The target is a DUF192 domain-containing protein from Chitinimonas koreensis, possibly one domain of it. Its binding site spreads over several strands, the neighbouring loops and a little of a helix. The binder is an 89-residue minibinder.

Target sequence: MSTATTAAAAAAGFGLPRATLALPAGPLELHLAHRLLPRLRGLLGRRPLRRGEGLSLAPCNSVHTFGMRYPIDVLFLDRADRIVAIRPALPPWRLALCGSAWRVVELPAGDAARLGLERGQQLPPVTETP

Starting binder: DYEEKVKKLTKELLEILEELFAEVPGDKKASKLSPEEIAAKFAEKIPKRVKDVIVTVTSDGDEVTVDVKFPGDGDFPADAPAPIPFRIV

Every structure and every effect on binding described here is computed, and none is measured. Each mutant carries one or more swaps in the binder and is compared with the parent, the best design up to that point.

What does Phe42→Tyr, in the binder's second helix, do? It is predicted to destabilize the complex greatly. Phe42 packs against target Leu95, whereas the mutant has no reliable docked position. The added hydroxyl may be hard to accommodate in a nonpolar spot.

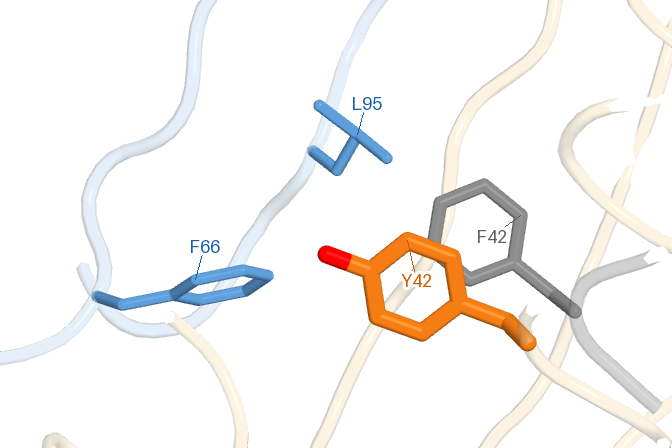
Phe42→Tyr beside target Phe66 and Leu95, with the old side chain gray, the new one orange and target residues blue. These views use one predicted model apiece and draw its polar contacts as dashes; a bond that most other predictions lack is treated as absent in the text.

How does the loop swap Asp62→Leu fare? The predicted effect is negative. Asp62 pairs backbones with target Gly99 and hydrogen-bonds to Ser100, including its backbone. Leucine's side chain cannot form hydrogen bonds, which may be why the mutant is not placed with confidence.

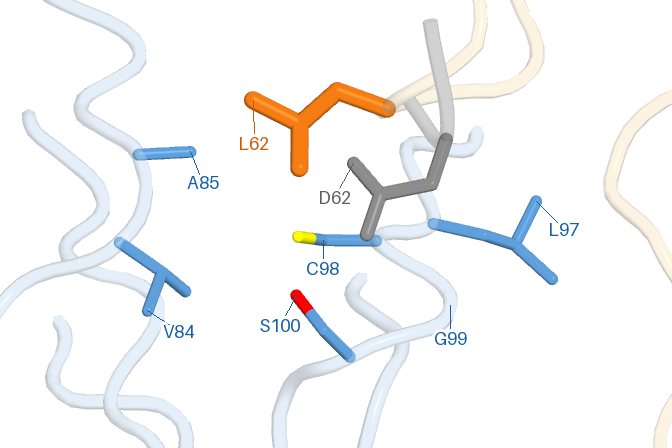
Asp62→Leu laid onto the parent's pose, near target Cys98, Gly99 and Ser100.

What follows from Val64→Tyr, on the binder's second strand? The modelled interface deteriorates sharply. Val64 both pairs backbones with target Leu97 and rests against it. With tyrosine the docking becomes uncertain, perhaps because a large ring fits poorly where the strands meet.

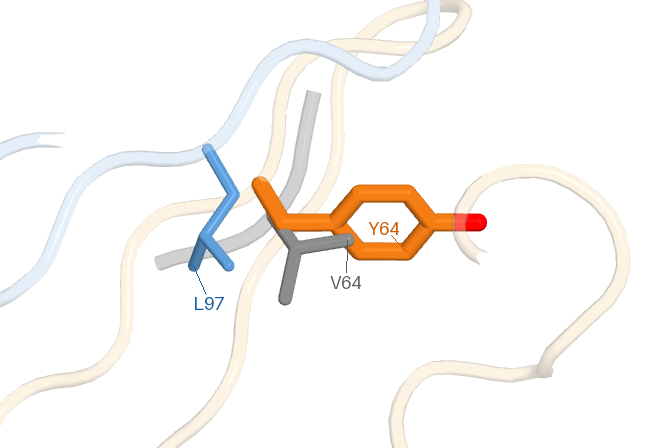
Val64→Tyr beside target Leu97.

And Pro85→Ser, in the loop near the binder's C-terminus? Predicted binding is essentially unchanged. Pro85 only grazes target Leu43, and serine makes no lasting contact, so there seems little to lose. The binder shifts on the target, and the swap is not kept.

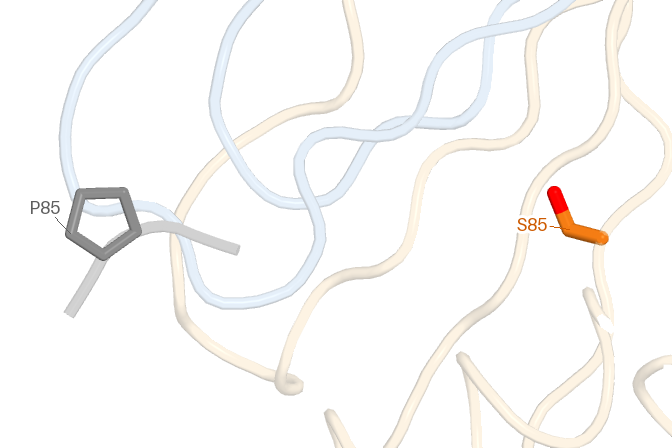
Pro85→Ser with the parent laid onto the new pose and no target residue close enough to draw.

What happens with Pro25→Arg, in a loop after the first helix? This mutant is predicted to bind much worse, and its placement is unreliable. Pro25 has no steady partner on the target, so contacts do not explain the result. Proline's rigidity may help shape the loop.

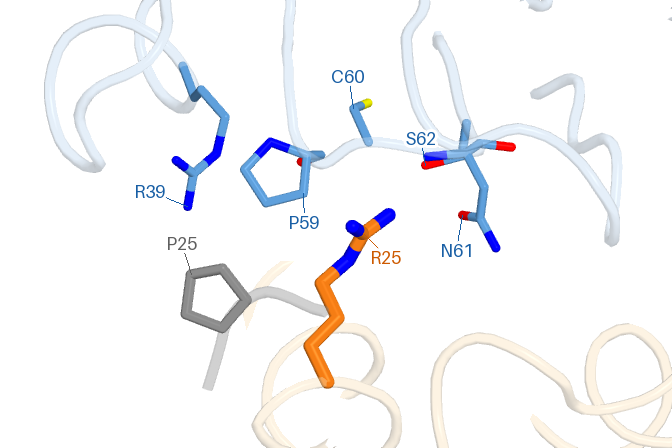
Pro25→Arg laid onto the parent's pose, near target Arg39, Cys60 and Asn61.

How does the complex respond to Leu13→Pro, within the first helix? The modelled interface deteriorates severely, leaving no dependable pose. Leu13 packs on target Phe66. Proline removes that side chain's reach and lacks the backbone NH a helix uses, so both packing and fold probably suffer.

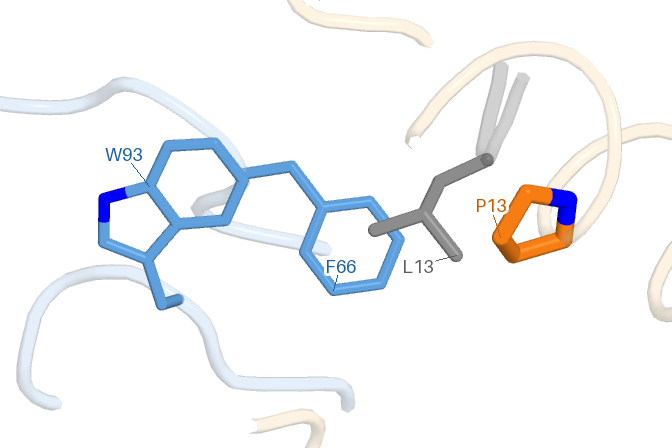
Leu13→Pro near target Phe66 and Trp93.

What about Val66→Phe, on the second strand? The predicted effect is strongly negative. Val66 hydrogen-bonds backbone to backbone with target Leu95 and packs against it, but the mutant finds no convincing fit. Since both side chains are hydrophobic, size or shape is the likelier problem.

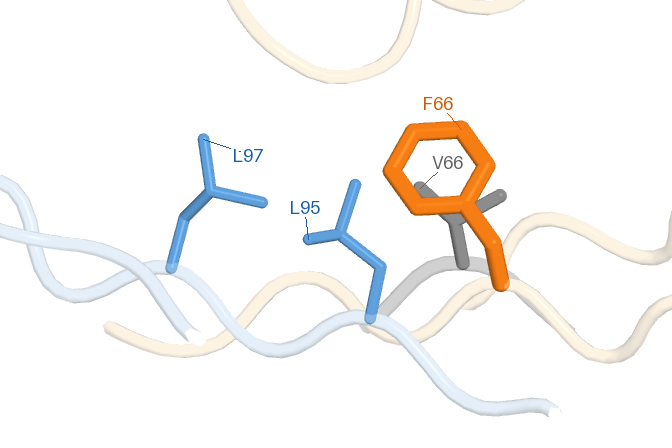
Val66→Phe beside target Leu95 and Leu97.

What comes of combining Phe21→Leu in the first helix, Val68→Asp on the second strand, and the loop swaps Ala82→Thr and Ile84→Gly? Together they are predicted to impair binding severely, and the docking is uncertain. In the parent, Phe21 brushes target Asn61 and Leu97, Val68 brushes target Phe66 and Trp93, and the other two make no steady contact. A charge near aromatic rings could be costly, as could lost packing within the binder, but no swap can be singled out.

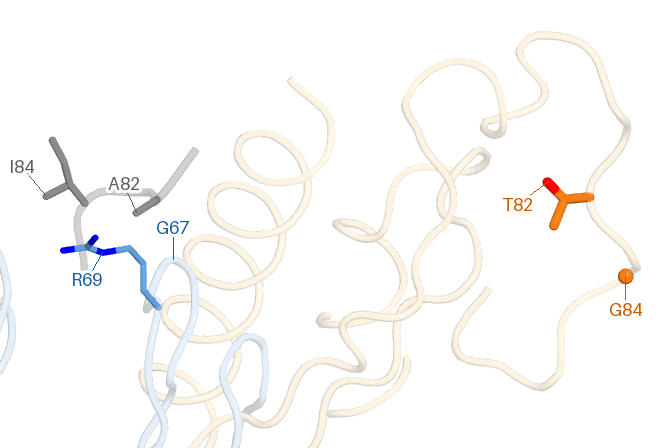
Ile84→Gly and Ala82→Thr laid onto the parent's pose, near target Gly67 and Arg69.

How do Leu14→Asn in the first helix, Val64→Thr on the second strand, and Arg87→Glu and Ile88→Glu in the tail fare together? The mutant is predicted to bind far worse and has no trustworthy pose. Binder Leu14, Val64 and Ile88 pack on target His64, Leu97 and Leu40 respectively, while binder Arg87 has no steady partner. Turning those hydrophobic side chains polar plausibly spoils the packing, though their shares are unknown.

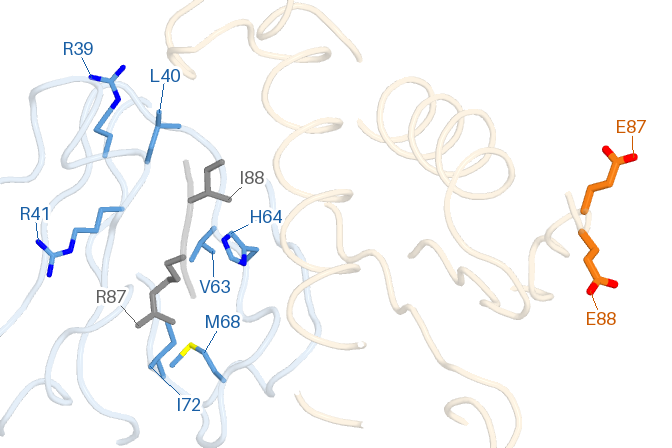
Arg87→Glu and Ile88→Glu laid onto the parent's pose, near target Arg39, Leu40 and Arg41.

What does Phe86→Leu, also in the tail, do? It is predicted to impair binding. Phe86 lies against target His64, and the leucine mutant cannot be docked with confidence. A flat ring may suit the histidine better than a smaller, branched side chain does.

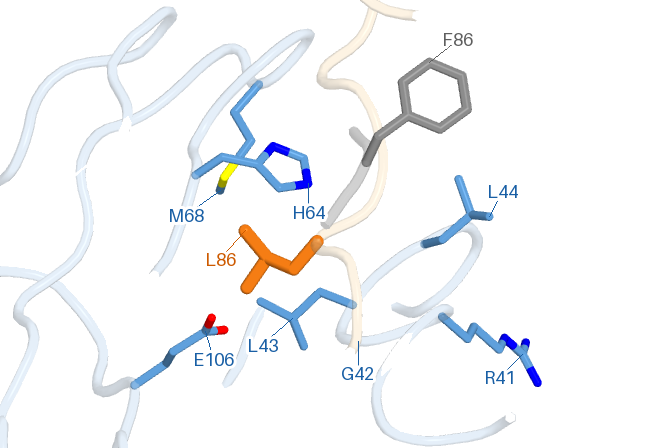
Phe86→Leu laid onto the parent's pose, near target Leu43, Leu44 and His64.

What is the result of Glu63→Lys on the second strand, with the loop swaps Phe76→Trp, Ile84→Val and Val89→Ile? The set is predicted to destabilize the complex greatly, with no clear docked position. In the parent, Glu63 packs on target Ala85 and Cys98, and Phe76 on target Trp93. Val89 skims target Arg39 and Cys60, and Ile84 has no steady contact. Charge reversal near an arginine-rich surface and the larger ring are both possible causes.

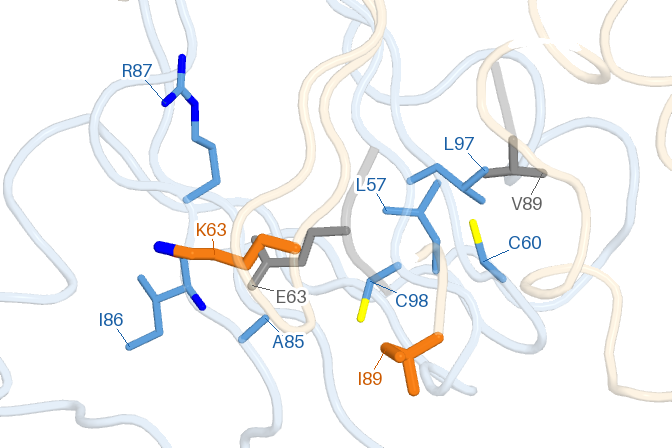
Glu63→Lys and Val89→Ile, near target Cys60, Ala85, Arg87 and Cys98.

And the loop swap Ala78→Ser? The modelled interface improves greatly, and this mutant becomes the parent. Neither alanine nor serine holds a steady target contact here. However, the binder shifts, and its first helix gains partners: Glu3 forms a salt bridge with target Arg69, Thr10 packs on target Gly67, and Glu18 on target Leu40. The effect appears indirect, perhaps through the loop's shape.

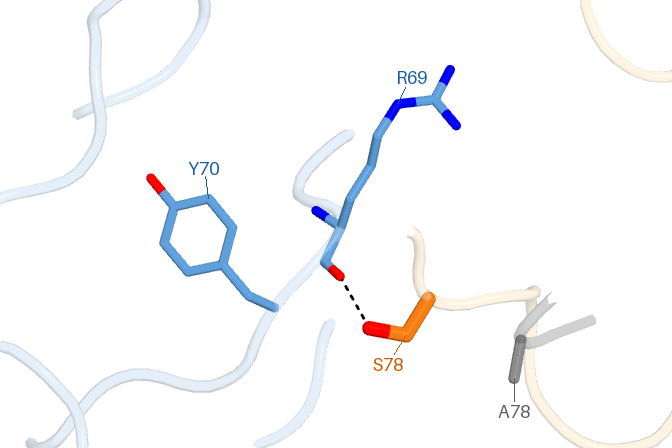
Ala78→Ser with the previous parent laid onto the new pose, near target Arg69 and Tyr70.

With Ser78 in place, how does Ile84→Val fare alone? The predicted effect is about neutral. Valine packs on target Leu44, where isoleucine had no steady contact, but the pose moves and binder Glu18 loses target Leu40. Gain and loss may cancel, and the parent stays.

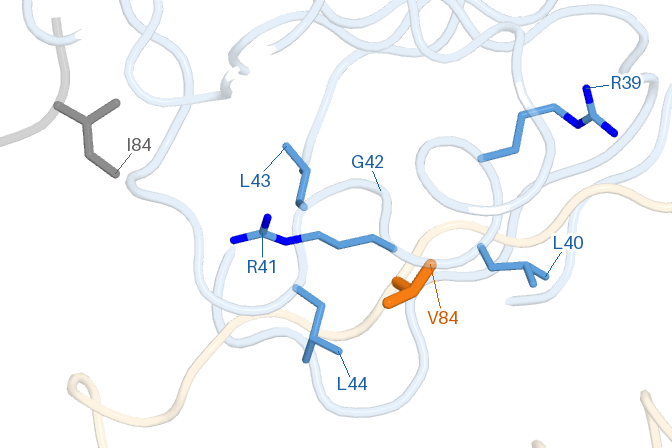
Ile84→Val with the parent laid onto the new pose, near target Leu40, Leu43 and Leu44.

What happens with Glu3→Arg, at the start of the first helix? The mutant is predicted to bind much worse. Glu3 supplies the salt bridge to target Arg69, and the swap sets one positive charge against another. Repulsion in place of attraction likely explains why no reliable pose remains.

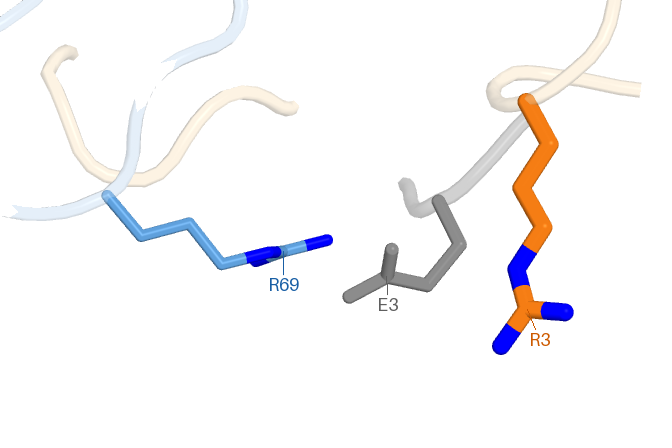
Glu3→Arg beside target Arg69.

What follows from Val64→Ala on the second strand, with the loop swaps Phe76→Tyr, Phe86→Tyr and Ile88→Phe? The combination is predicted to stabilize the complex, and all four swaps pass into the new parent. Ala64 keeps the backbone bond to target Leu97 but gives up the packing, and Tyr76 only grazes target Trp93, on which Phe76 packed. Binder positions 86 and 88, already without steady contacts in the Ser78 parent, remain so. As the pose shifts, binder Thr10, Asp62 and Phe70 gain packing on target Phe66, Ser100 and Trp93 respectively. The binder may be seated better, but no single swap can take the credit.

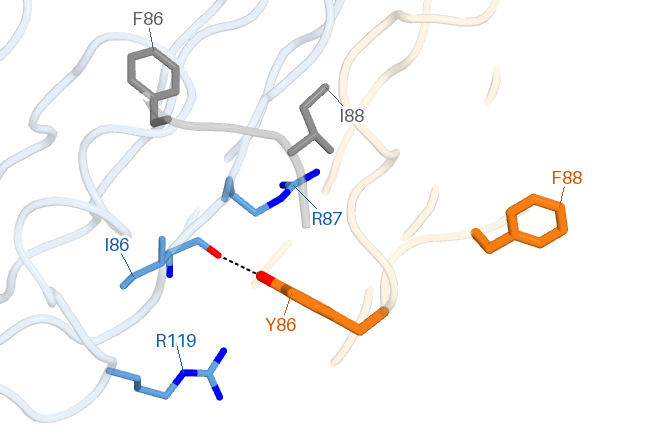
Phe86→Tyr and Ile88→Phe with the previous parent laid onto the new pose, near target Ile86, Arg87 and Arg119.

What about Leu17→Thr in the first helix, Ala64→Tyr on the second strand, and the loop swaps Asp73→Pro and Tyr76→Asp? The modelled interface deteriorates sharply. Leu17 packs among target Leu40, His64, Phe66 and Leu95, whereas the shorter threonine just brushes Phe66. Tyr64 keeps the backbone bond and packs on target Leu97, but binder positions 73 and 76 lose their light touch on target Trp93. The pose moves, separating binder Thr10 from target Phe66 and Gly67 and costing binder Asp62 a hydrogen bond to target Gly99. Losing Leu17 is a plausible cause, though it is not tested alone.

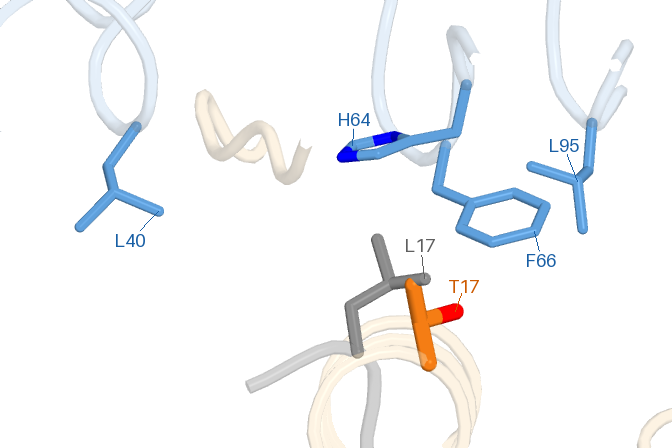
Leu17→Thr near target Leu40, His64, Phe66 and Leu95.

The best design overall carries Ala78→Ser, Val64→Ala, Phe76→Tyr, Phe86→Tyr and Ile88→Phe. It is predicted to bind far better than the starting binder, with a confidently modelled interface.

Final binder: DYEEKVKKLTKELLEILEELFAEVPGDKKASKLSPEEIAAKFAEKIPKRVKDVIVTVTSDGDEATVDVKFPGDGDYPSDAPAPIPYRFV

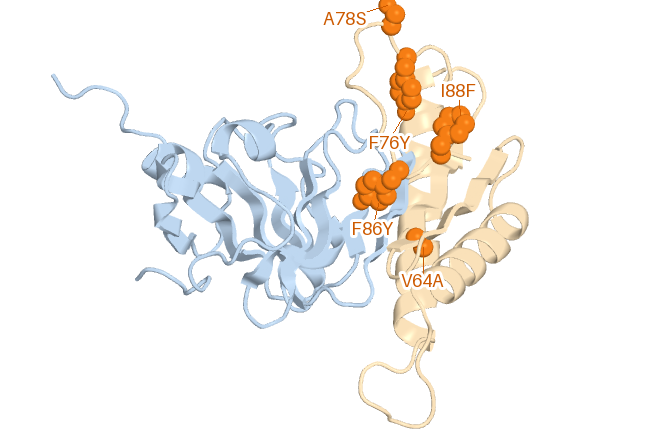
The final complex, with the target pale blue, the binder pale orange and side chains that differ from the start as orange spheres.

For this target, the predictions favor a binder strand whose backbone, at positions 64, 66 and 68, pairs with target Leu97, Leu95 and Trp93. Small nonpolar side chains suit it: alanine or valine at 64, and valine at 66. Alongside, they favor a hydrophobic face, with binder Val6, Leu9, Leu13, Leu14, Leu17, Phe42 and Phe70 covering target His64, Phe66, Trp93 and Leu95.

At the edges they favor acidic side chains. Binder Asp62 hydrogen-bonds to target Gly99 and Ser100, while binder Glu3, Glu63 and Asp67 form salt bridges with target Arg69, Arg119 and Arg94, although only Asp62 and Glu3 are tested singly. Serine is preferred to alanine at binder position 78, despite making no steady contact.

The predictions argue against aromatic rings at binder positions 64 and 66, a hydroxyl on Phe42, proline at 13, leucine at 62, and arginine at 3 or 25. Less certainly, because those swaps come in groups, they also discourage polar replacements for binder Leu14 and Leu17.